Mutations in a helical minibinder against a Rhodococcus SseB domain protein

The binder covered a largely hydrophobic stretch of strands, bordered by helices and proline-containing loops, on the SseB protein N-terminal domain-containing protein from Rhodococcus. All structures and binding outcomes described here were predicted by computation, and none was measured in an assay.

Target sequence: MGALDDGCGELLAEIDAFYQGFGQPDALTAALRSALLLVPVTGDDRLLTSDYGGLTWICVFTSEVAYARYLADRGEFEHGGFRALLGSRVVDELIPALDRPAGVVVDVAGASPMAFPPMEVRA

Starting binder sequence: KKLSFKKKLRKALKKNSDYWLKYYKEKAKKAKEKGDKKRYEAYMKMVKIYENLIKELKKNEKKQ

Co-folded model of the target and the binder:
Amino acid sequence: MGALDDGCGELLAEIDAFYQGFGQPDALTAALRSALLLVPVTGDDRLLTSDYGGLTWICVFTSEVAYARYLADRGEFEHGGFRALLGSRVVDELIPALDRPAGVVVDVAGASPMAFPPMEVRA
Amino acid sequence: KKLSFKKKLRKALKKNSDYWLKYYKEKAKKAKEKGDKKRYEAYMKMVKIYENLIKELKKNEKKQ
């Protein structure tokens, strides 16, 4: 029984294909854009991010279980909740509203984490 | 001592940064062949960002 809807199901399938060696970048990007992502926020309504390599990385999850897994792995249970946003809104609205280049990391504590490039311009 | 988001982020990036660098290089090449200067410059900016990212990941790998 799937824990995710079809939008997240397609993203997870494309990430799995990447790890199997069959991944296609355009398919991964399209699947991210159509996925319903859980976007954690801190207690002051700030995003869960980390800076690395000159980029800001926004942490998102495909399910509440995936988010809970991340928190449990850290030994922390502090969270301000999350917002459910389509990946297209994350890429086209949330990231451009930051004043710095940002990428997205999906399910960072999971078995198959996937980091997506920043500043993907949609034609 | 708790495992930081940054350490987990580095693990994810190690798995797929070369993949995205290759992608942007191919996109830049195709944009140049089409004479699409704006897209070429945008893709090359991403190439430079990922080249720096990979260098940073290799430095941390040596310390491991």
């Amino acid at each position: 029984m799937g824990a995710l809807d079809d939008g997240c199901g397609e993203l997870l399938a494309e990430i799995d294909a990447f790890y199997q060696g069959f991944g296609q970048p355009d398919a991964l990007t399209a699947a991210l854009r159509s996925a319903l992502l859980l976007v954690p926020v801190t207690g002051d309504d700030r995003l869960l991010t980390s800076d690395y390599g000159g980029l800001t990385w926004i942490c998102v999850f495909t399910s509440e279980v995936a988010y809970a897994r991340y928190l449990a792995d850290r030994g922390e249970f502090e969270h301000g909740g999350f917002r459910a946003l389509l990946g297209s809104r994350v890429v086209d609205e949330l990231i451009p509203a930051l004043d710095r280049p940002a990428g997205v990391v999906v399910d960072v504590a999971g078995a198959s984490p996937m980091a997506f490039p920043p500043m993907e311009v949609r034609a | 001592k708790k495992l930081s988001f940054k350490k987990k982020l580095r693990k994810a990036l190690k798995k797929n940064s070369d993949y995205w660098l290759k992608y942007y290089k191919e996109k830049a090449k195709k944009a140049k062949e089409k004479g699409d200067k704006k897209r070429y410059e945008a893709y090359m900016k991403m190439v430079k960002i990922y080249e720096n990212l990979i260098k940073e990941l290799k430095k941390n790998e040596k310390k491991q």

The binder had 64 residues and two helices. Along helix 1, its F5 lay against target C59 and Y70, its L9 and L13 against target W57, and its Y19 and W20 against target P25 and L28. Helix 2 ran past target P117, P118, L55 and Y52. Each trial was made from and compared with the template, meaning the best design so far, which was at first the starting binder. Mutations always refer to the binder.

1. R10Q+Y23E+L57R was predicted to be deleterious. Binder Q10 stayed against target Y52 and added a hydrogen bond, but R57 lost the leucine's contact with that ring. Binder Y23 had rested on target P25 and hydrogen-bonded to target D26, whereas E23 did neither, perhaps because it lacked a ring and brought a negative charge near the aspartate.

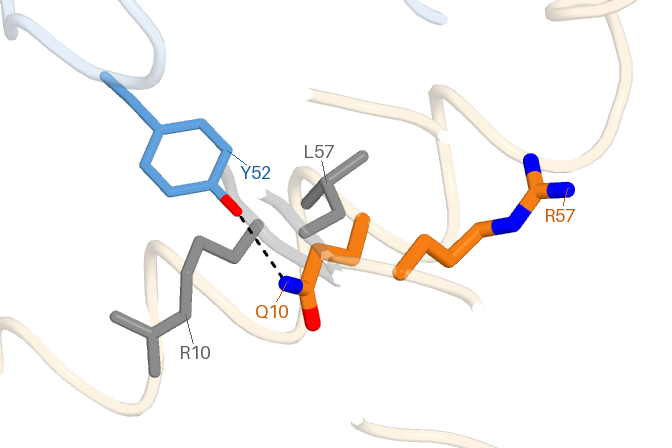
R10Q and L57R beside target Y52, with old side chains in gray, new ones in orange and target residues in blue. The close-ups each come from a single predicted structure, whose polar contacts are dashed; the description keeps to bonds found in a majority of the models.

2. S4D+K6R+K27M was predicted to be neutral and was not kept. Binder R6 made the same hydrogen bond to the backbone of target D51 as the lysine had. Binder D4 only grazed target D73, and M27 gave up a marginal contact with target D26, so the interface changed little.

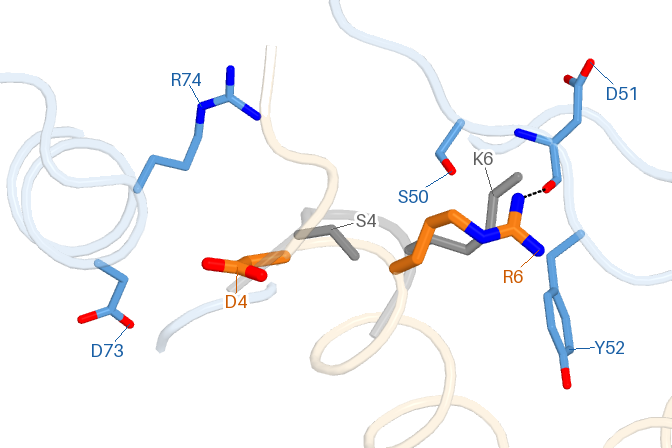
K6R and S4D with target S50, D51, Y52, D73 and R74.

3. With L9W+Y23K+K27N, the design was expected to be a much weaker binder. It could not be placed reliably on the target, leaving no new contacts to interpret. In the template, binder L9 sat against target W57 and V105, and binder Y23 against target P25. A bulky tryptophan may have fitted poorly, and losing the tyrosine may have added to the cost.

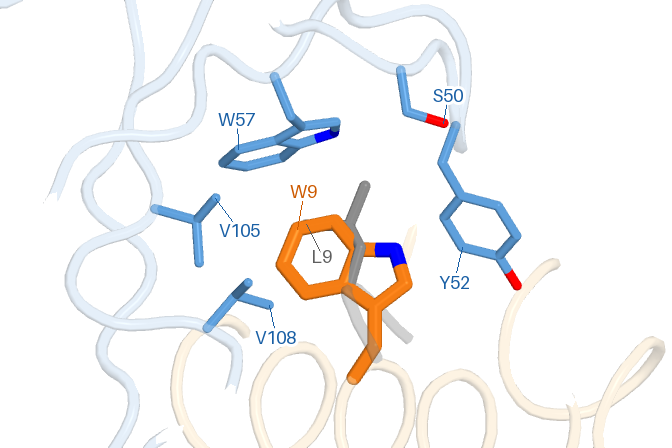
L9W laid onto the template's pose, among target S50, Y52, W57, V105 and V108.

4. K8S+L53Y left predicted binding about the same and was not carried forward. Binder L53 had touched only target Y52, while Y53 also reached target G53, L55 and W57, hydrogen-bonding to W57 and the Y52 backbone. Binder S8 touched target V108 but lost the salt bridge to target D73, and binder E56 and L57 came away from target Y52. Gains and losses may have cancelled.

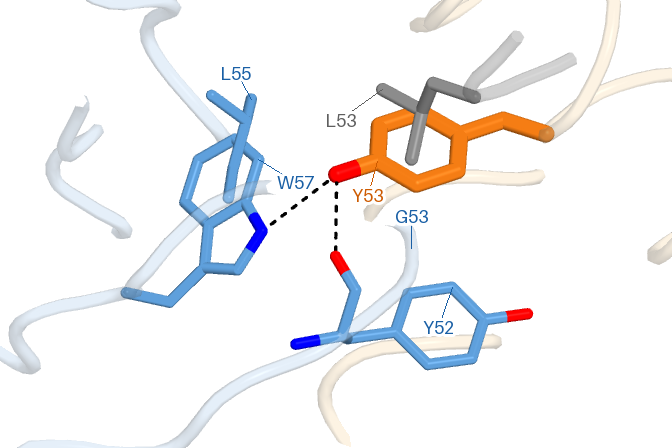
L53Y with target Y52, G53, L55 and W57.

5. Y19L+W20F+I49L was expected to give a weaker binder. Binder L19 kept only target F18 from the tyrosine's broad footprint. Binder F20, lacking the indole NH, lost the hydrogen bond to the backbone of target A115, along with contact with target F116 and P117. Binder residue 49 moved from target L55 to P117. The smaller side chains at 19 and 20 probably filled this surface less well.

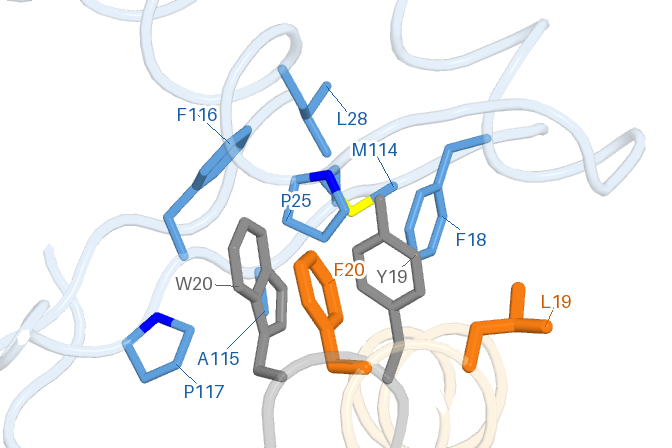
W20F and Y19L with target F18, P25, L28 and M114 through P117.

6. K8I+Y19F+A42K was predicted to be strongly beneficial and became the template. Binder I8 traded the salt bridge with target D73 for packing against target Y70, R74 and V108. Binder F19 gave up the tyrosine's hydrogen bonds but kept its packing partners and added target M114, suggesting that this nonpolar site suited a plain phenyl ring. Binder K42 formed a salt bridge with target E120, which alanine had not reached. No single mutation could be given the credit.

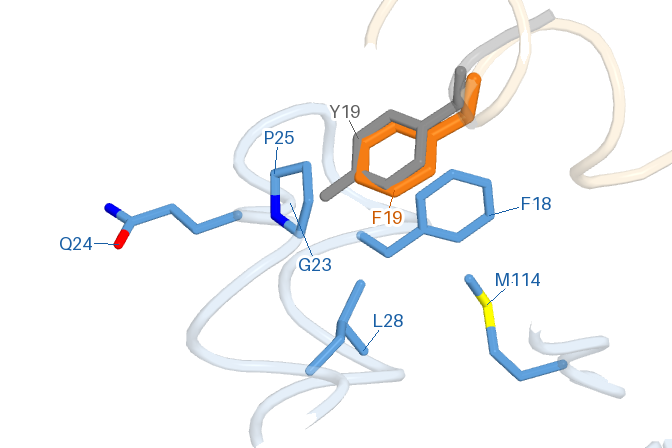
Y19F with target F18, G23, Q24, P25, L28 and M114.

7. I8F+F19I was predicted to be strongly deleterious. Binder F8 occupied much the same site as the isoleucine, although nearby L3 lost target D73 and F5 lost target Y70. Binder I19 touched target F18 and Y19 but no longer reached target G23, P25, L28 or M114. A short, branched side chain apparently could not span the surface that the ring had covered.

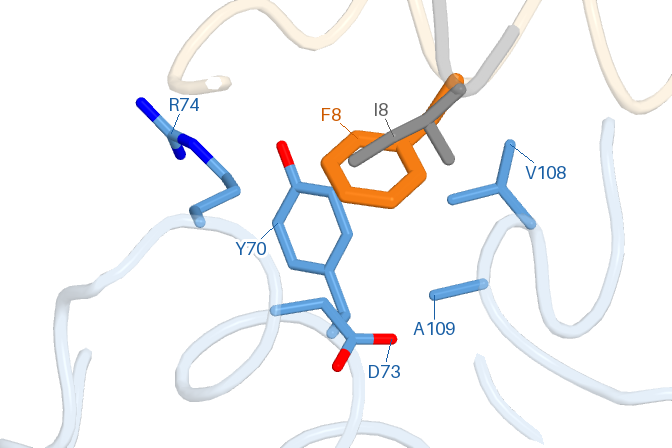
I8F with target Y70, D73, R74, V108 and A109.

8. The K2R+L9R+R10P variant was expected to be a far weaker binder, and it shifted on the target. Binder R2 left target R74 and G75 and only brushed target T49. Binder R9 replaced a hydrophobic contact on target W57 with a positive charge close to target R69. Binder P10 lost target Y52 and, having no backbone NH, may also have disturbed helix 1.

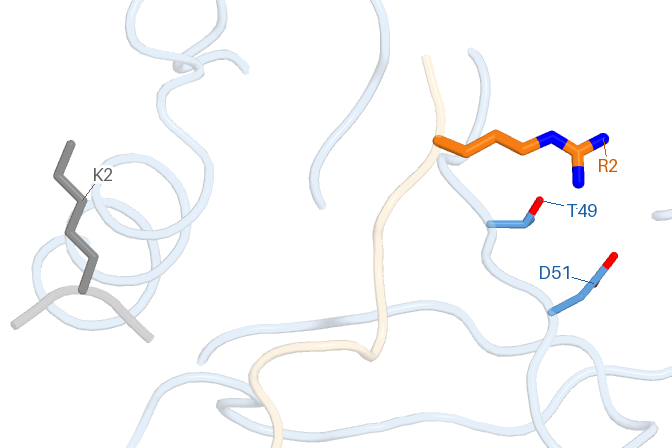
K2R near target T49 and D51, with the old binder laid onto the new pose.

9. K1S+K11R was predicted to be beneficial, and both mutations entered the template. Binder K1 had only skimmed target D73, and neither S1 nor residue 11, before or after, made a stable contact with the target. The contacts did not explain the gain.

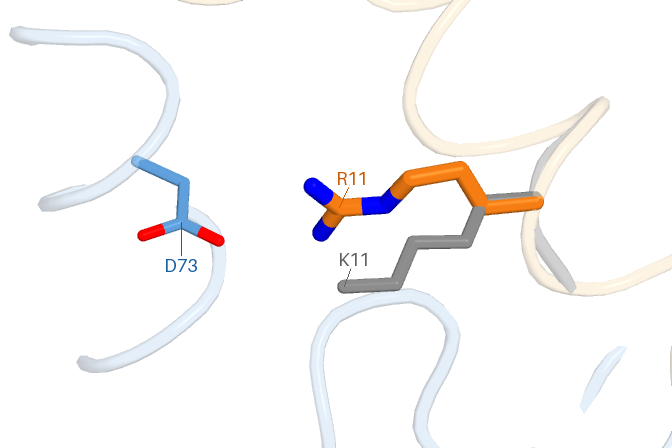
K11R, with target D73 drawn.

10. For L3A+K15P+L57M, the prediction was strongly deleterious. Binder A3 lost the leucine's packing on target D73 and its backbone hydrogen bonds to target D73 and R74, while M57 lost target Y52. Binder P15 kept target Y19 but not P113. A proline in the middle of helix 1 plausibly distorted the segment carrying much of the interface.

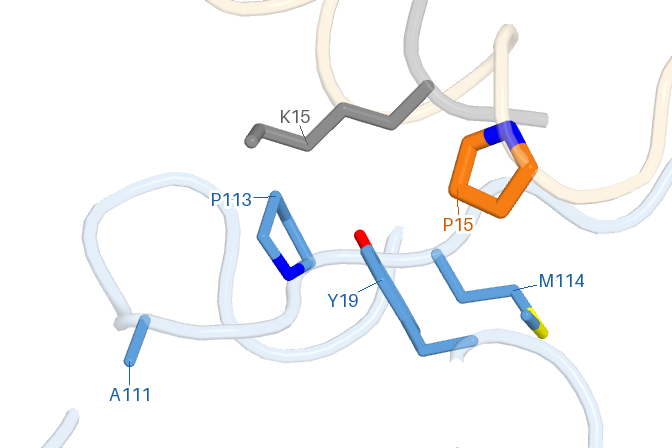
K15P with target Y19, A111, P113 and M114.

11. F5M+K15V+F19H was expected to make a much weaker binder. Binder M5 retained target S50, C59 and Y70 but lost target L48, T49 and R74, and V15 lost target P113. Binder H19 touched only target F18. Histidine is aromatic, but its smaller, more polar ring seemed a poor match for the nonpolar side chains of target P25, L28 and M114.

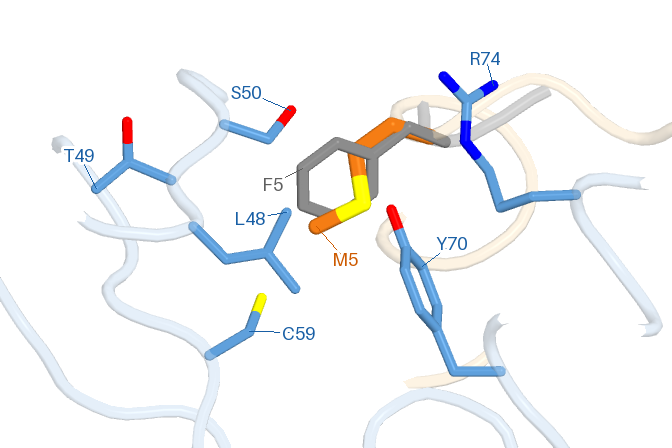
F5M with target L48, T49, S50, C59, Y70 and R74.

12. L13Y+K15F+M46W was predicted to be highly deleterious. Binder L13 had lain against target Y52 and W57, whereas Y13 found no lasting contact, possibly because it was too large for that spot. Binder F15 moved from target Y19 and P113 to F18, and W46 added target M119 to P118. Further along helix 1, binder F5 lost target L48 and T49.

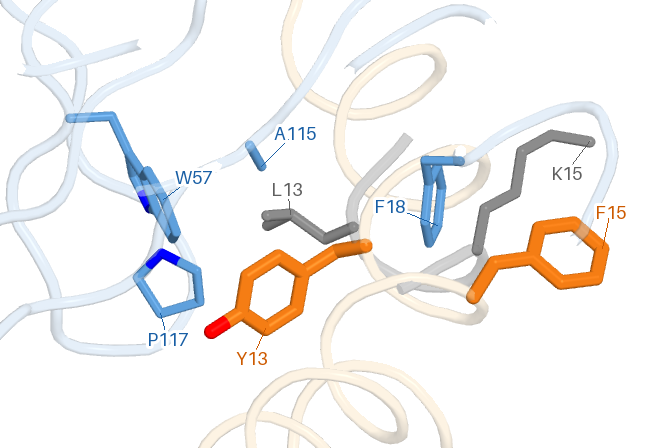
K15F and L13Y with target F18, W57, A115 and P117, the old binder laid onto the new pose.

13. With F5L+L9F+K42S, a weaker binder was expected. Binder L5 kept only target R74, and S42 lost the salt bridge to target E120. Binder F9 spread from target W57 onto S50, Y52, C59 and V108, taking over part of the surface vacated by residue 5. That wider reach apparently did not make up for the losses.

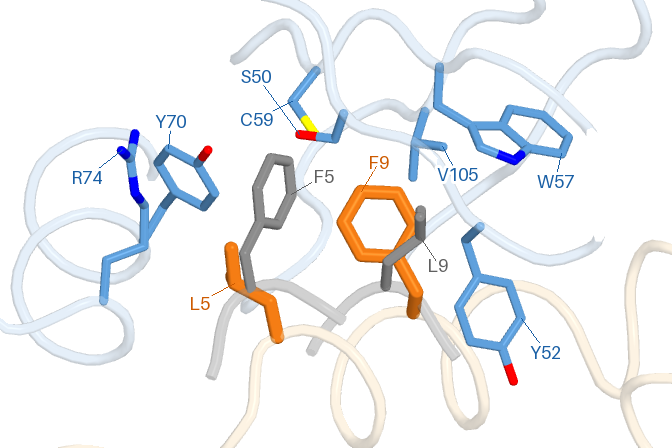
L9F and F5L with target S50, Y52, W57, C59, Y70, R74 and V105.

14. F5M+F19K+L57G was predicted to be strongly deleterious. This time binder M5 kept all of the phenylalanine's partners, which pointed toward the other mutations. Binder K19 touched only target F18 and Y19, and its neighbor W20 lost the hydrogen bond to target A115. Binder G57 exchanged packing on target Y52 for a backbone hydrogen bond. A charge probably suited the site of residue 19 poorly, and glycine may have loosened helix 2.

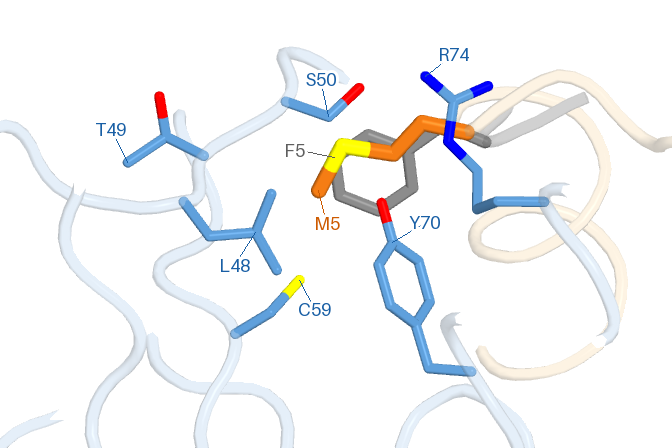
F5M among target L48, T49, S50, C59, Y70 and R74.

15. I8K+N16T+E56K was expected to give a stronger binder and became the template. The restored binder K8 regained its salt bridge with target D73 while staying against target V108 and A109. Binder T16 kept target F18 and M114 but lost A115, and K56 kept target Y52 but lost a hydrogen bond to target G53. The salt bridge may have helped, although it was not tested alone. Isoleucine at 8 was evidently not required to preserve the gain of trial 6.

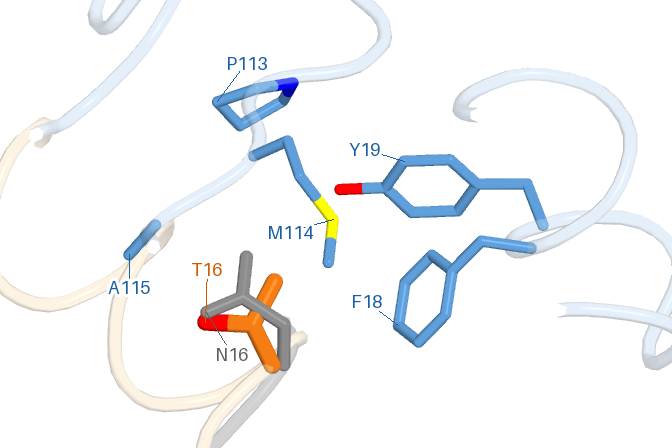
N16T with target F18, Y19, P113, M114 and A115.

16. R10H+K42V+Y50Q was predicted to be neutral, so the template stood. Binder H10 stayed on target Y52 and added a hydrogen bond, and Q50 touched target P117 as the tyrosine had. Binder V42 lost the salt bridge to target E120, which suggested that this ion pair was dispensable or that its loss was offset.

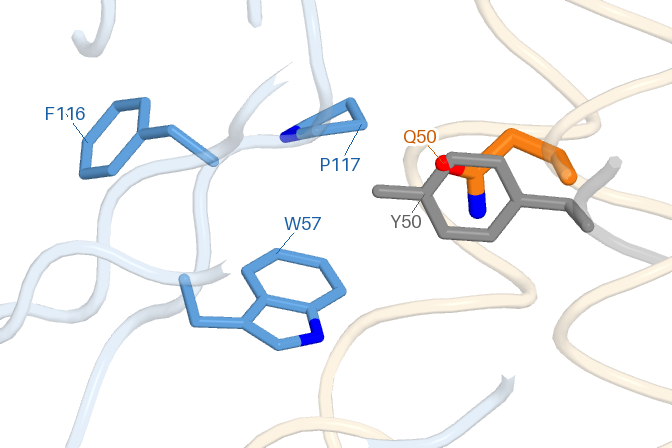
Y50Q with target W57, F116 and P117.

17. F5R+W20L produced a design expected to be a far weaker binder, with a shifted pose. Binder R5 left the surface formed by target S50, C59, Y70 and V108 and lay against the like charge of target R74. Binder L20 lost target T29, M114, F116 and P117, as well as the hydrogen bond to target A115. Removing large hydrophobic anchors from two separate parts of helix 1 probably let it slip.

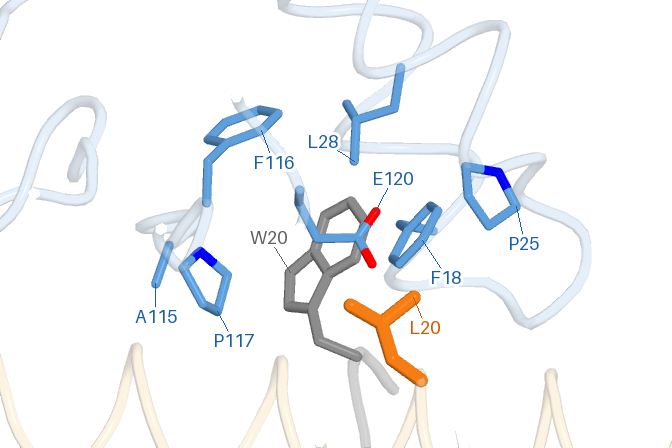
W20L with target F18, P25, L28, A115, F116, P117 and E120.

18. R10K+K56R made no appreciable difference to predicted binding and was not kept. Binder K10 lay against target Y52 as the arginine had. Binder R56 only skirted target Y52, G53 and G54, losing the packing and backbone hydrogen bond to Y52. Both swaps preserved charge, and the lost contacts seemed to matter little.

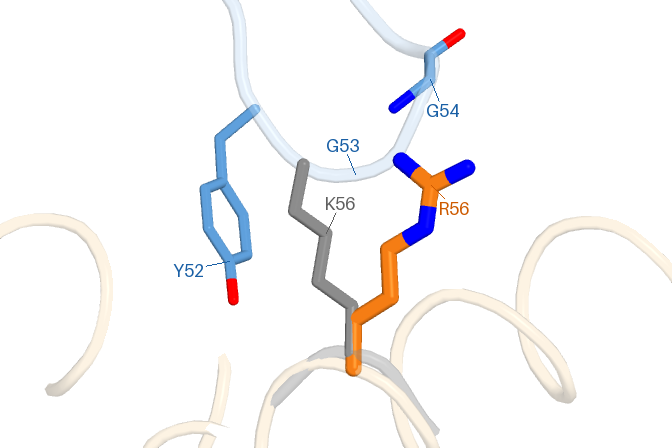
K56R with target Y52, G53 and G54.

19. S1N+M46F+L57W was predicted to be strongly deleterious. Binder N1 lost only glancing contacts with target A72 and D73, and F46 stayed on target P118. The binder's new W57 kept the packing on target Y52 and hydrogen-bonded to it, while binder N60 lost its own bond to that residue. These modest changes did not account for so large a drop.

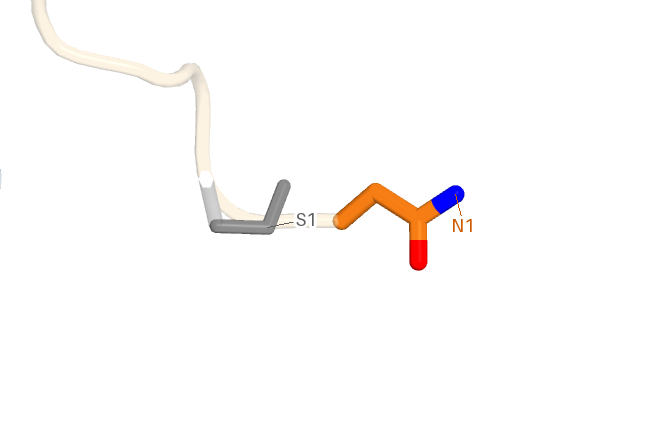
S1N with the old binder laid onto the new pose and no target residue close enough to be drawn.

The best design was the template from trial 15, which differed from the start by K1S+K11R+N16T+Y19F+A42K+E56K. It was expected to be a much stronger binder than the starting design, and its interface was modelled with confidence.

Final binder sequence: SKLSFKKKLRRALKKTSDFWLKYYKEKAKKAKEKGDKKRYEKYMKMVKIYENLIKKLKKNEKKQ

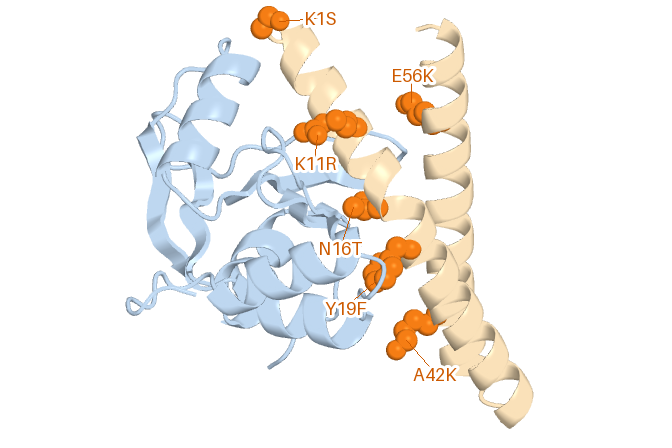
The final complex, with the target in pale blue, the binder in pale orange and the side chains that differ from the start as orange spheres.

Overall, the predictions favored an interface carried by hydrophobic residues on helix 1, although mutations always came in groups and each position's role was therefore inferred. They favored phenylalanine at binder position 5, against target C59 and Y70, and leucines at 9 and 13, against target W57. Binder position 19 suited a six-membered aromatic ring spanning target F18, P25 and L28, with phenylalanine in the best designs. Position 20 suited tryptophan, which both covered target M114, F116 and P117 and hydrogen-bonded to the backbone of target A115.

Around this core, the favored design kept binder Y23 on target P25 and D26, binder M46 on target P118, and binder L57 on target Y52. Its lysines at 8 and 42 paired with target D73 and E120, though neither pair appeared essential, and binder positions 10, 50, 53 and 56 tolerated some change. The predictions argued against smaller or charged replacements for the aromatic residues at 5, 19 and 20, bulkier side chains at 9 and 13, a positive charge at 9, and proline within helix 1.